# An antibody Fv against the phosphocarrier protein HPr

The histidine on which HPr carries its phosphoryl group sits in a loop at the site considered here, next to helices that present leucine and isoleucine side chains. The target was HPr from a bacterium of the Terrabacteria group, and the binder was an antibody Fv. All structures and binding effects described here were predicted, and none was measured.

Target sequence: MAERTVTIASTHGLHARPASIFTQAAAKAGVPVQLSKGDKSVNAASILGVISLGIDHNDDVVLSVEGDDADAVLDELAALLTTDHDAA

Starting Fv: VH: EVQLVESGGGLVQPGGSLRLSCAASGFTFSDYLMNWVRQAPGKGLEWVGFILSHDGRATTEYSTSVKGRFTISRDNSKNTLYLQMNSLRAEDTAVYYCARADNDFSKVFWGQGTLVTVSS VL: DIQMTQSPSSLSASVGDRVTITCRASSSVSELHWYQQKPGKAPKLLIYDNTKLASGVPSRFSGSGSGTDYTLTISSLQPEDFATYYCQQVYHLPLTFGQGTKLEIK

Predicted structure:
Amino acid sequence: MAERTVTIASTHGLHARPASIFTQAAAKAGVPVQLSKGDKSVNAASILGVISLGIDHNDDVVLSVEGDDADAVLDELAALLTTDHDAA
Amino acid sequence: EVQLVESGGGLVQPGGSLRLSCAASGFTFSDYLMNWVRQAPGKGLEWVGFILSHDGRATTEYSTSVKGRFTISRDNSKNTLYLQMNSLRAEDTAVYYCARADNDFSKVFWGQGTLVTVSS
Amino acid sequence: DIQMTQSPSSLSASVGDRVTITCRASSSVSELHWYQQKPGKAPKLLIYDNTKLASGVPSRFSGSGSGTDYTLTISSLQPEDFATYYCQQVYHLPLTFGQGTKLEIK
């Protein structure tokens, strides 16, 4: 299992649009992915779960990935979370 | 014991407005995302929308059938969830349920529902 | 919107029968729940996250499937299983339910 702490770049946090982008990528990873904020953890492929964490701009979250290709999955998902999807 | 009790249902004319309430007890209301789900008489379930637990910013999402007409809000100091329904149509006639899903979805708690009838 | 289509719309079966209900999504989803609803009652969660049994639900209920095709199975039907069953996808907004499958016990 590999983990990575990521700071959220989207100006309005991980709301419906950036959450949808992220959860779709997490689902396509083909391995279990968890997203955590503090002591709460959810299935990263669940949009209702991800939104329920209440993630704001500049919050730190933890990605957790199982499997041999975990670093490649972490790289892709972290890139999505560190992109400001709210920039006009 | 988790309890959810809806109120405010009734008969209203098309084009009218109505506000539903859902009184919550037995849990820390402010910790949970809350949902509205409706069911037209003799028909299936339809998700109406949800509101994220308040932490300084309210995030809401709606089904396409109600977006722009319905507004979900909450008052965490009163442990109450609200549904403001405007520009009501006959197809909005339904029993309206509030629901709390746990973050891992292993449990979902429902109220008893409140009936809204939109008819001339 | 992702449309969820259940089959069959209704069925009758005898106590002890194995019953299967299917749910098909109009595009791929990765998270699906199953609910049971008895007349005059609020729905009850049976299966969450495709295959996981909700608390207090008998082991005769199981969920399977992935992508666009999902199945709820009752391995040995009991009299208390008379109900309408719904699937719900919770992967894309807006969240959507199937139209329901009414199960009658002979």

Numbering is sequential along each chain. Antibody positions are marked heavy or light, and unmarked residues belong to HPr.

In the starting model, heavy L33, F50 and F105 gathered around HPr's L48, while light Y91 lay on Q24 and A27. Heavy R57 hydrogen-bonded to the H12 backbone and light E31 to S46, and heavy D55 sat near the like-charged D56. Each mutant was built on and compared with the baseline, the best design up to that point.

## Heavy L52E with light Y91F

Predicted affinity was higher with heavy L52E/light Y91F, and this mutant became the baseline. In CDR-H2, the glutamate kept the leucine's contact with I51, reached H15 and hydrogen-bonded to the A16 backbone, although heavy F50 lost I51. In CDR-L3, phenylalanine covered Q24 and A27 as tyrosine had. The new polar contact may have helped, but neither substitution was tested alone.

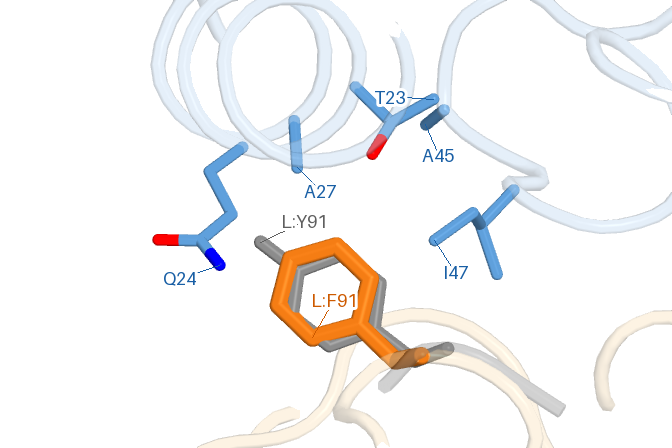
Light Y91F near Q24 and A27, with the old side chain gray, the new one orange and HPr residues blue. Dashes in these pictures mark polar contacts in a single prediction; only those that persist from model to model count as bonds in the text.

## Heavy F50V/E52D

Heavy F50V/E52D was predicted to impair binding and was dropped. Valine still touched L48, but aspartate, a methylene shorter than glutamate, lost H15 and the A16 hydrogen bond and only grazed I51. Light V90 also lost L48. Shortening both side chains probably loosened the fit.

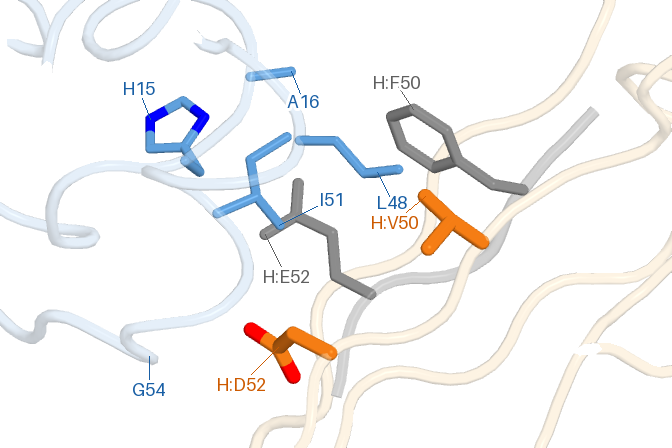
Heavy F50V/E52D with H15, A16, L48 and I51.

## Light S30Q

With light S30Q, predicted affinity was lower, so serine stayed. This CDR-L1 serine had only brushed A27 and A45, whereas glutamine rested against A27. The added contact does not explain the loss.

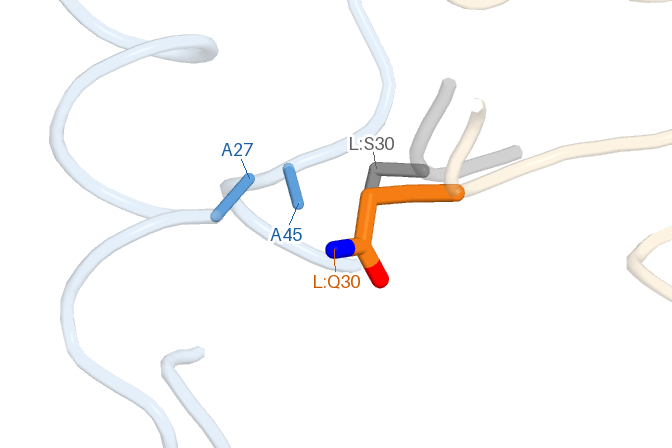
Light S30Q beside A27 and A45.

## Light F91L

Light F91L also lowered predicted affinity and was set aside. Leucine kept A27 but traded Q24 for T23 and A45. Nearby, light S30 gained contacts, while heavy E52 switched its hydrogen bond from A16 to H15 and heavy E61 left A16. A flat ring may suit this helix face better than a branched side chain.

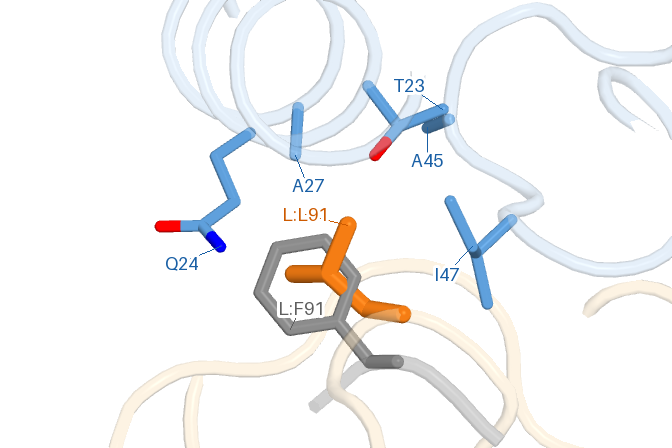
Light F91L among T23, Q24, A27 and A45.

## Heavy L33S

The heavy L33S mutant had lower predicted affinity and was not kept. The CDR-H1 leucine had packed against I51, but serine scarcely reached I51 or S52. Heavy F50 picked up I51 and light D49 packed against N43, apparently without making up for the missing hydrophobic side chain.

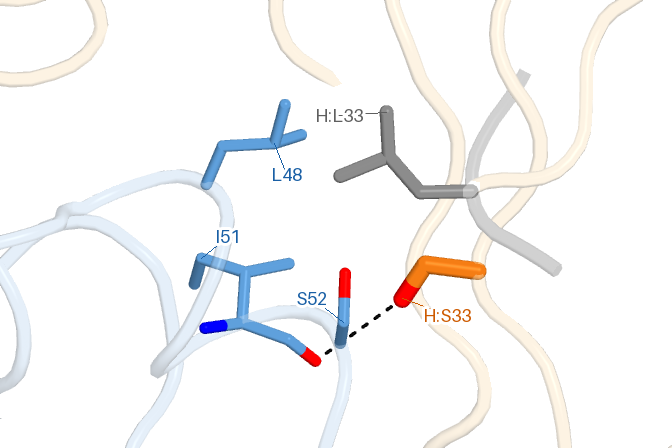
Heavy L33S facing L48, I51 and S52.

## Heavy R57G

Heavy R57G was predicted to impair binding severely and was rejected. In the baseline, this CDR-H2 arginine formed a salt bridge with D56. With glycine, the complex could not be modelled reliably. Since nothing else was changed, the arginine appears important for holding the Fv against these loops.

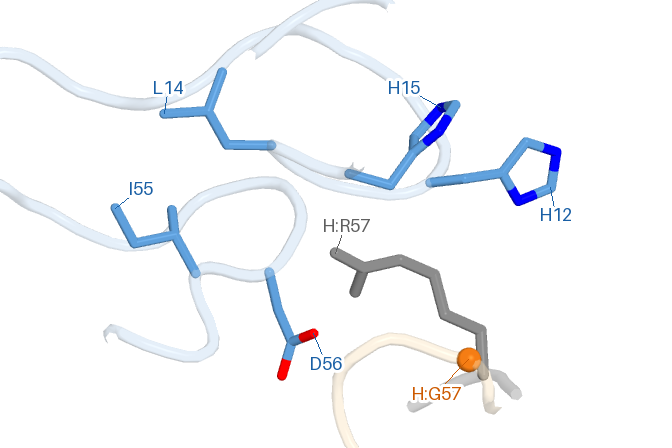
Heavy R57G laid onto the baseline pose, near H12, H15 and D56.

## Heavy L33I with light F91Y

Predicted affinity was much lower for heavy L33I/light F91Y, leaving the baseline in place. The original side chains had covered I51 and the Q24/A27 patch, respectively, and the mutant had no dependable placement. Tyrosine had been accommodated in the starting design, which casts suspicion on isoleucine's β-branch without isolating it.

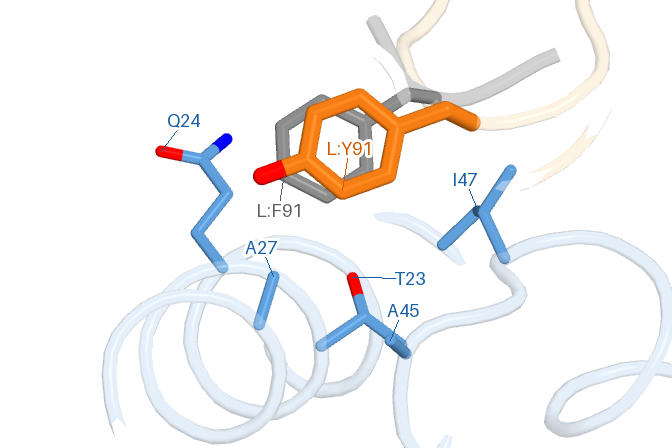
Light F91Y near T23, Q24 and A27.

## Heavy R57S with light D49K

The pair heavy R57S/light D49K was predicted to impair binding greatly and was discarded. It removed the arginine that paired with D56 and reversed the charge of a CDR-L2 aspartate that hydrogen-bonded to N43. No convincing complex emerged. Losing the arginine could have been enough, so the lysine's share is unknown.

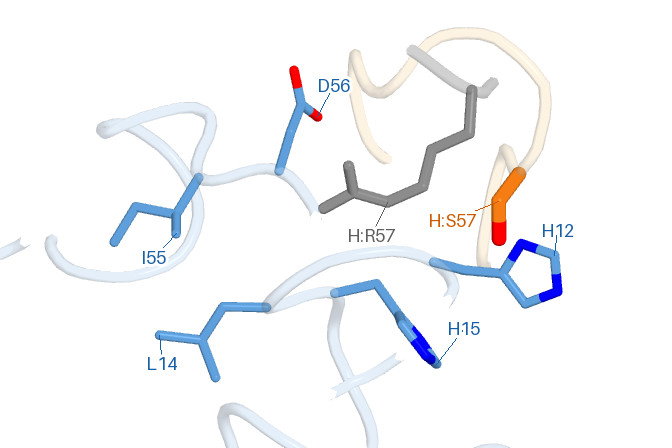
Heavy R57S with H12, H15 and D56.

## Heavy R57L with light S30V

For heavy R57L/light S30V, predicted affinity was again far lower, and the baseline stood. The binding geometry was too uncertain to show what valine did near A27 and A45. Leucine supplies bulk but neither charge nor side-chain hydrogen bonds, so it probably could not replace the arginine opposite D56.

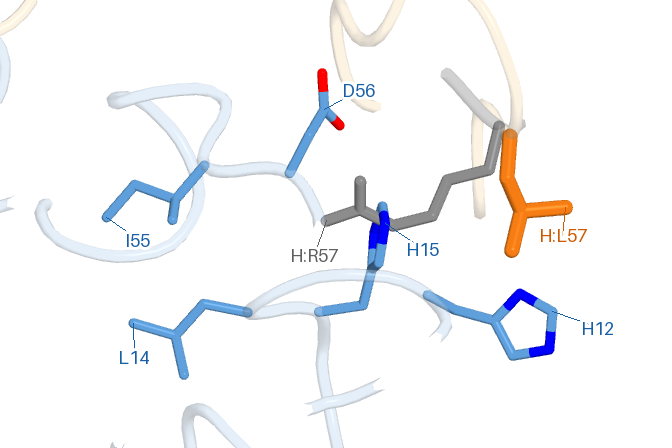
Heavy R57L with H12, H15 and D56.

## Heavy N103W with light F91N

Heavy N103W/light F91N had lower predicted affinity and went no further. The CDR-H3 asparagine had only skimmed K40, V42 and S52, while the phenylalanine had covered Q24 and A27. Crowding by tryptophan or loss of the light-chain ring could be responsible, but there was no trustworthy model to distinguish them.

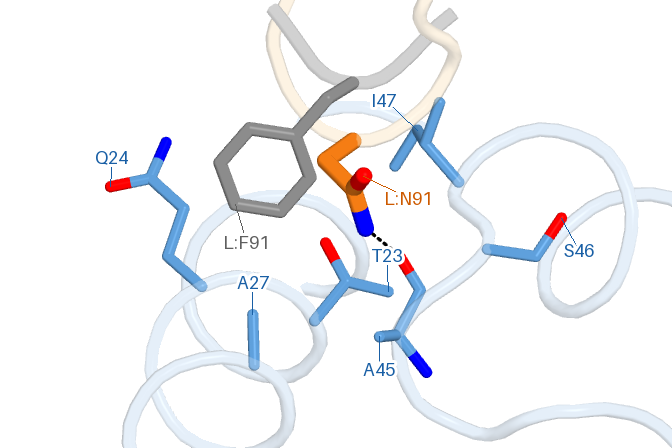
Light F91N near Q24, A27 and I47.

## Light E31I

Light E31I was predicted to improve binding greatly and was adopted as the baseline. The CDR-L1 glutamate had touched and hydrogen-bonded to S46. Isoleucine gave up that bond but spread across N43, A45 and S46, suggesting that this uncharged patch prefers a nonpolar partner to a carboxylate.

The heavy chain's contacts changed too. Heavy D31 and Y32 engaged K40 and heavy L33 gained S52, while heavy E52 and E61 let go of A16.

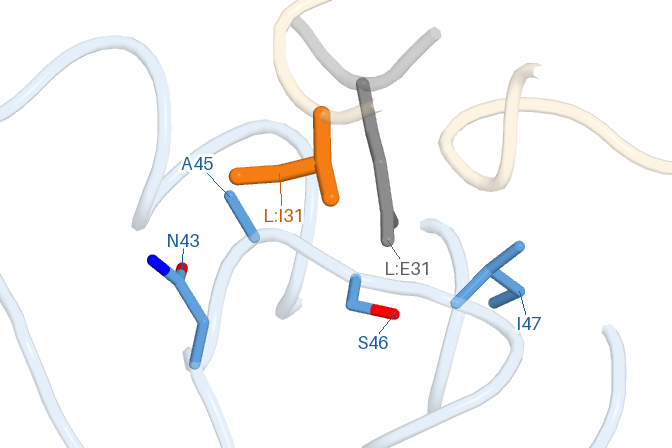
Light E31I against N43, A45 and S46.

## Heavy D31A/L33R

Predicted affinity was much lower with heavy D31A/L33R, which was rejected. Arginine left the leucine's partners, I51 and S52, to lie on L48 and hydrogen-bond to its backbone. The Fv shifted, heavy position 31 lost its backbone bond to K40, and heavy Y32 and N103 lost K40 and D39, respectively. A long, charged side chain may fit poorly on this helix, though the alanine could also have contributed.

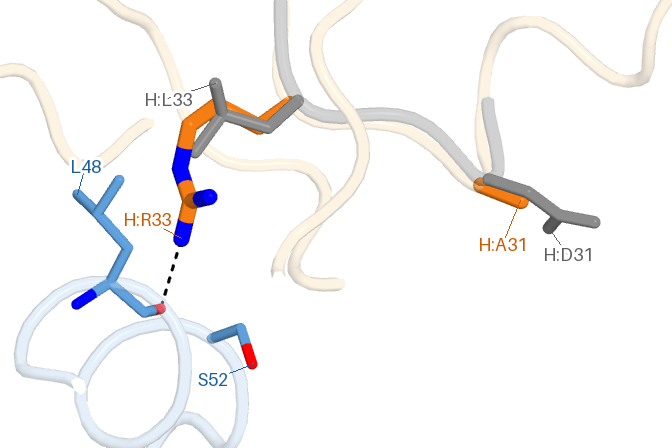
Heavy D31A/L33R near L48 and S52, with the old binder laid onto the new pose.

## Heavy T59V

Heavy T59V was predicted to impair binding, so threonine was retained. It had made only glancing contact with H15, and valine made no consistent contact with HPr. The two are similar in shape, which points to the hydroxyl, but the contacts give no clear explanation.

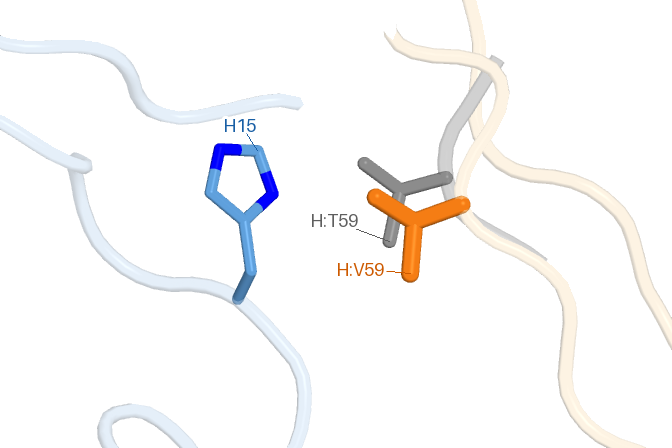
Heavy T59V beside H15.

## Heavy L33K with light D49K

The heavy L33K/light D49K mutant had far lower predicted affinity and was dropped. Lysines replaced the leucine on I51 and S52 and the aspartate on N43, and the Fv could no longer be placed with confidence. Either added charge may have been costly against these neutral partners.

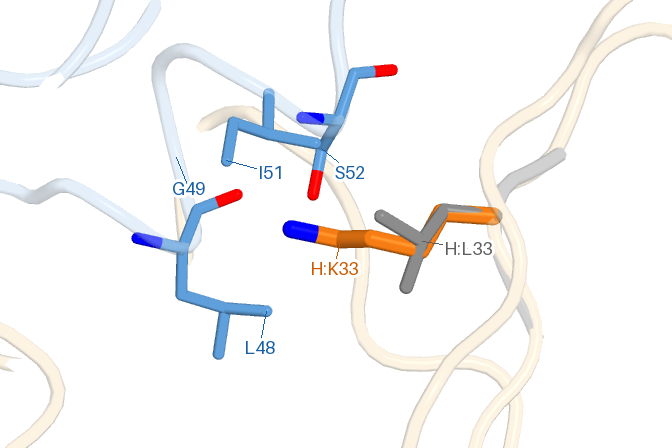
Heavy L33K laid onto the baseline pose, near L48, I51 and S52.

## Heavy Y32W/T59V

With heavy Y32W/T59V, predicted affinity was lower and the baseline was unchanged. Tryptophan lay against K40 as tyrosine had, and valine again lacked a consistent partner. Heavy T59V had been unfavorable alone, so the larger CDR-H1 ring did not rescue it, but was not necessarily harmful.

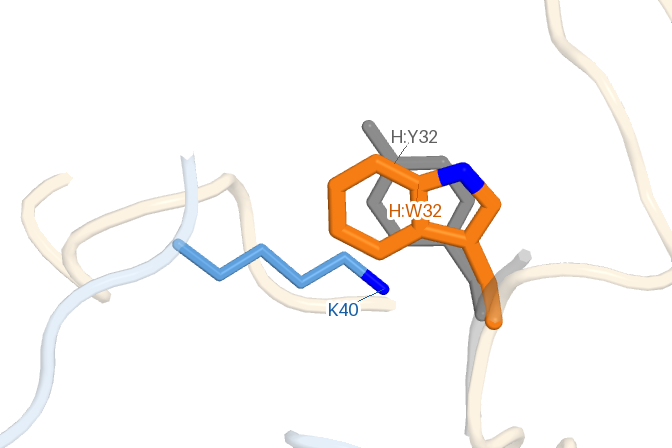
Heavy Y32W against K40.

## Light I31V/L95V

Light I31V/L95V was predicted to impair binding and was not carried forward. Light V31 kept A45 and S46 but lost N43, while light V95 in CDR-L3 still touched L48. Heavy Y32 left K40, and heavy N103 exchanged its hydrogen bonds with D39 and S41 for bonds with S52. That rearrangement may have been the cost, but it cannot be assigned to either valine.

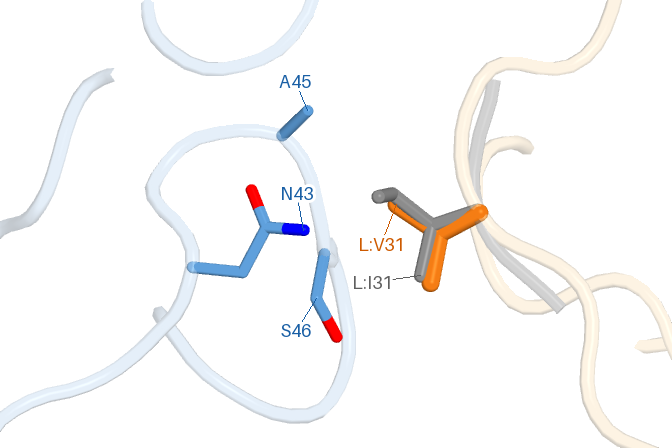
Light I31V near N43, A45 and S46.

## Heavy D55S with light I31V

Heavy D55S/light I31V gave higher predicted affinity and became the baseline. The CDR-H2 aspartate had no lasting contact, whereas serine hydrogen-bonded to D56. Valine again kept A45 and S46 without N43, and heavy L33 gained L48. Replacing an acid with a hydrogen-bond donor near D56 is a plausible source of the gain, although the serine was never tested alone.

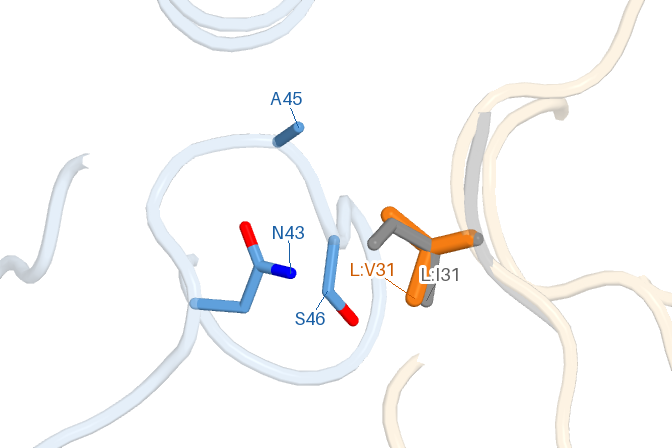
Light I31V beside N43, A45 and S46.

## Heavy R57G with light V31I

Predicted affinity was far lower for heavy R57G/light V31I, and the baseline was kept. The arginine had been hydrogen-bonding to the H12 backbone, and glycine offered no regular contact. Isoleucine regained N43, but light D49 lost it, and heavy Y32 and N103 lost K40 and S41, respectively. The earlier result with glycine alone makes the missing arginine the likelier cause.

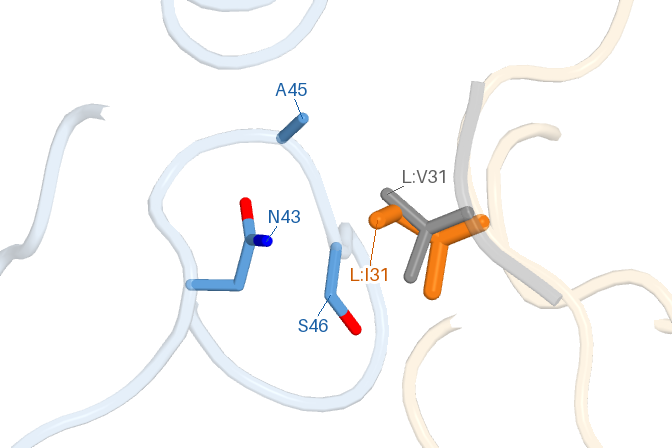
Light V31I with N43, A45 and S46.

## The final design

The best design carried heavy L52E/D55S and light E31V/Y91F. Its predicted affinity was much higher than that of the starting Fv, and its interface was modelled with confidence.

Final Fv: VH: EVQLVESGGGLVQPGGSLRLSCAASGFTFSDYLMNWVRQAPGKGLEWVGFIESHSGRATTEYSTSVKGRFTISRDNSKNTLYLQMNSLRAEDTAVYYCARADNDFSKVFWGQGTLVTVSS VL: DIQMTQSPSSLSASVGDRVTITCRASSSVSVLHWYQQKPGKAPKLLIYDNTKLASGVPSRFSGSGSGTDYTLTISSLQPEDFATYYCQQVFHLPLTFGQGTKLEIK

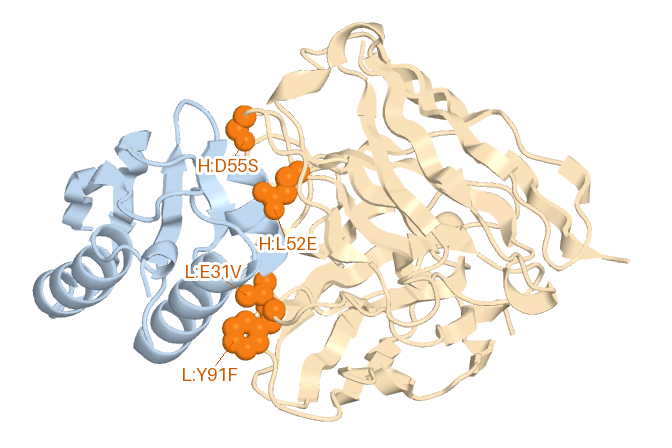
The whole final complex, with HPr pale blue, the Fv pale orange and side chains that differ from the start as orange spheres.

## What HPr wants from a binder

The predictions favor a hydrophobic center over HPr's I47, L48 and I51, supplied by heavy L33, F50 and F105 and light V90, L93 and L95. Beside it, they favor an aromatic ring at light 91 for Q24 and A27, and isoleucine or valine in place of glutamate at light 31 for A45 and S46.

At the polar rim, they favor arginine at heavy 57, able to reach H12 or D56, and probably serine at heavy 55 as a partner for D56. Heavy E52 on I51, heavy Y32 on K40, heavy N103 along D39 to S41 and light D49 on N43 completed the modelled interface, though none was varied alone.

Above all, the predictions argue against replacing heavy R57 or L33, since every mutant that did so fared worse. They also disfavor leucine at light 91, glutamine at light 30 and valine at heavy 59.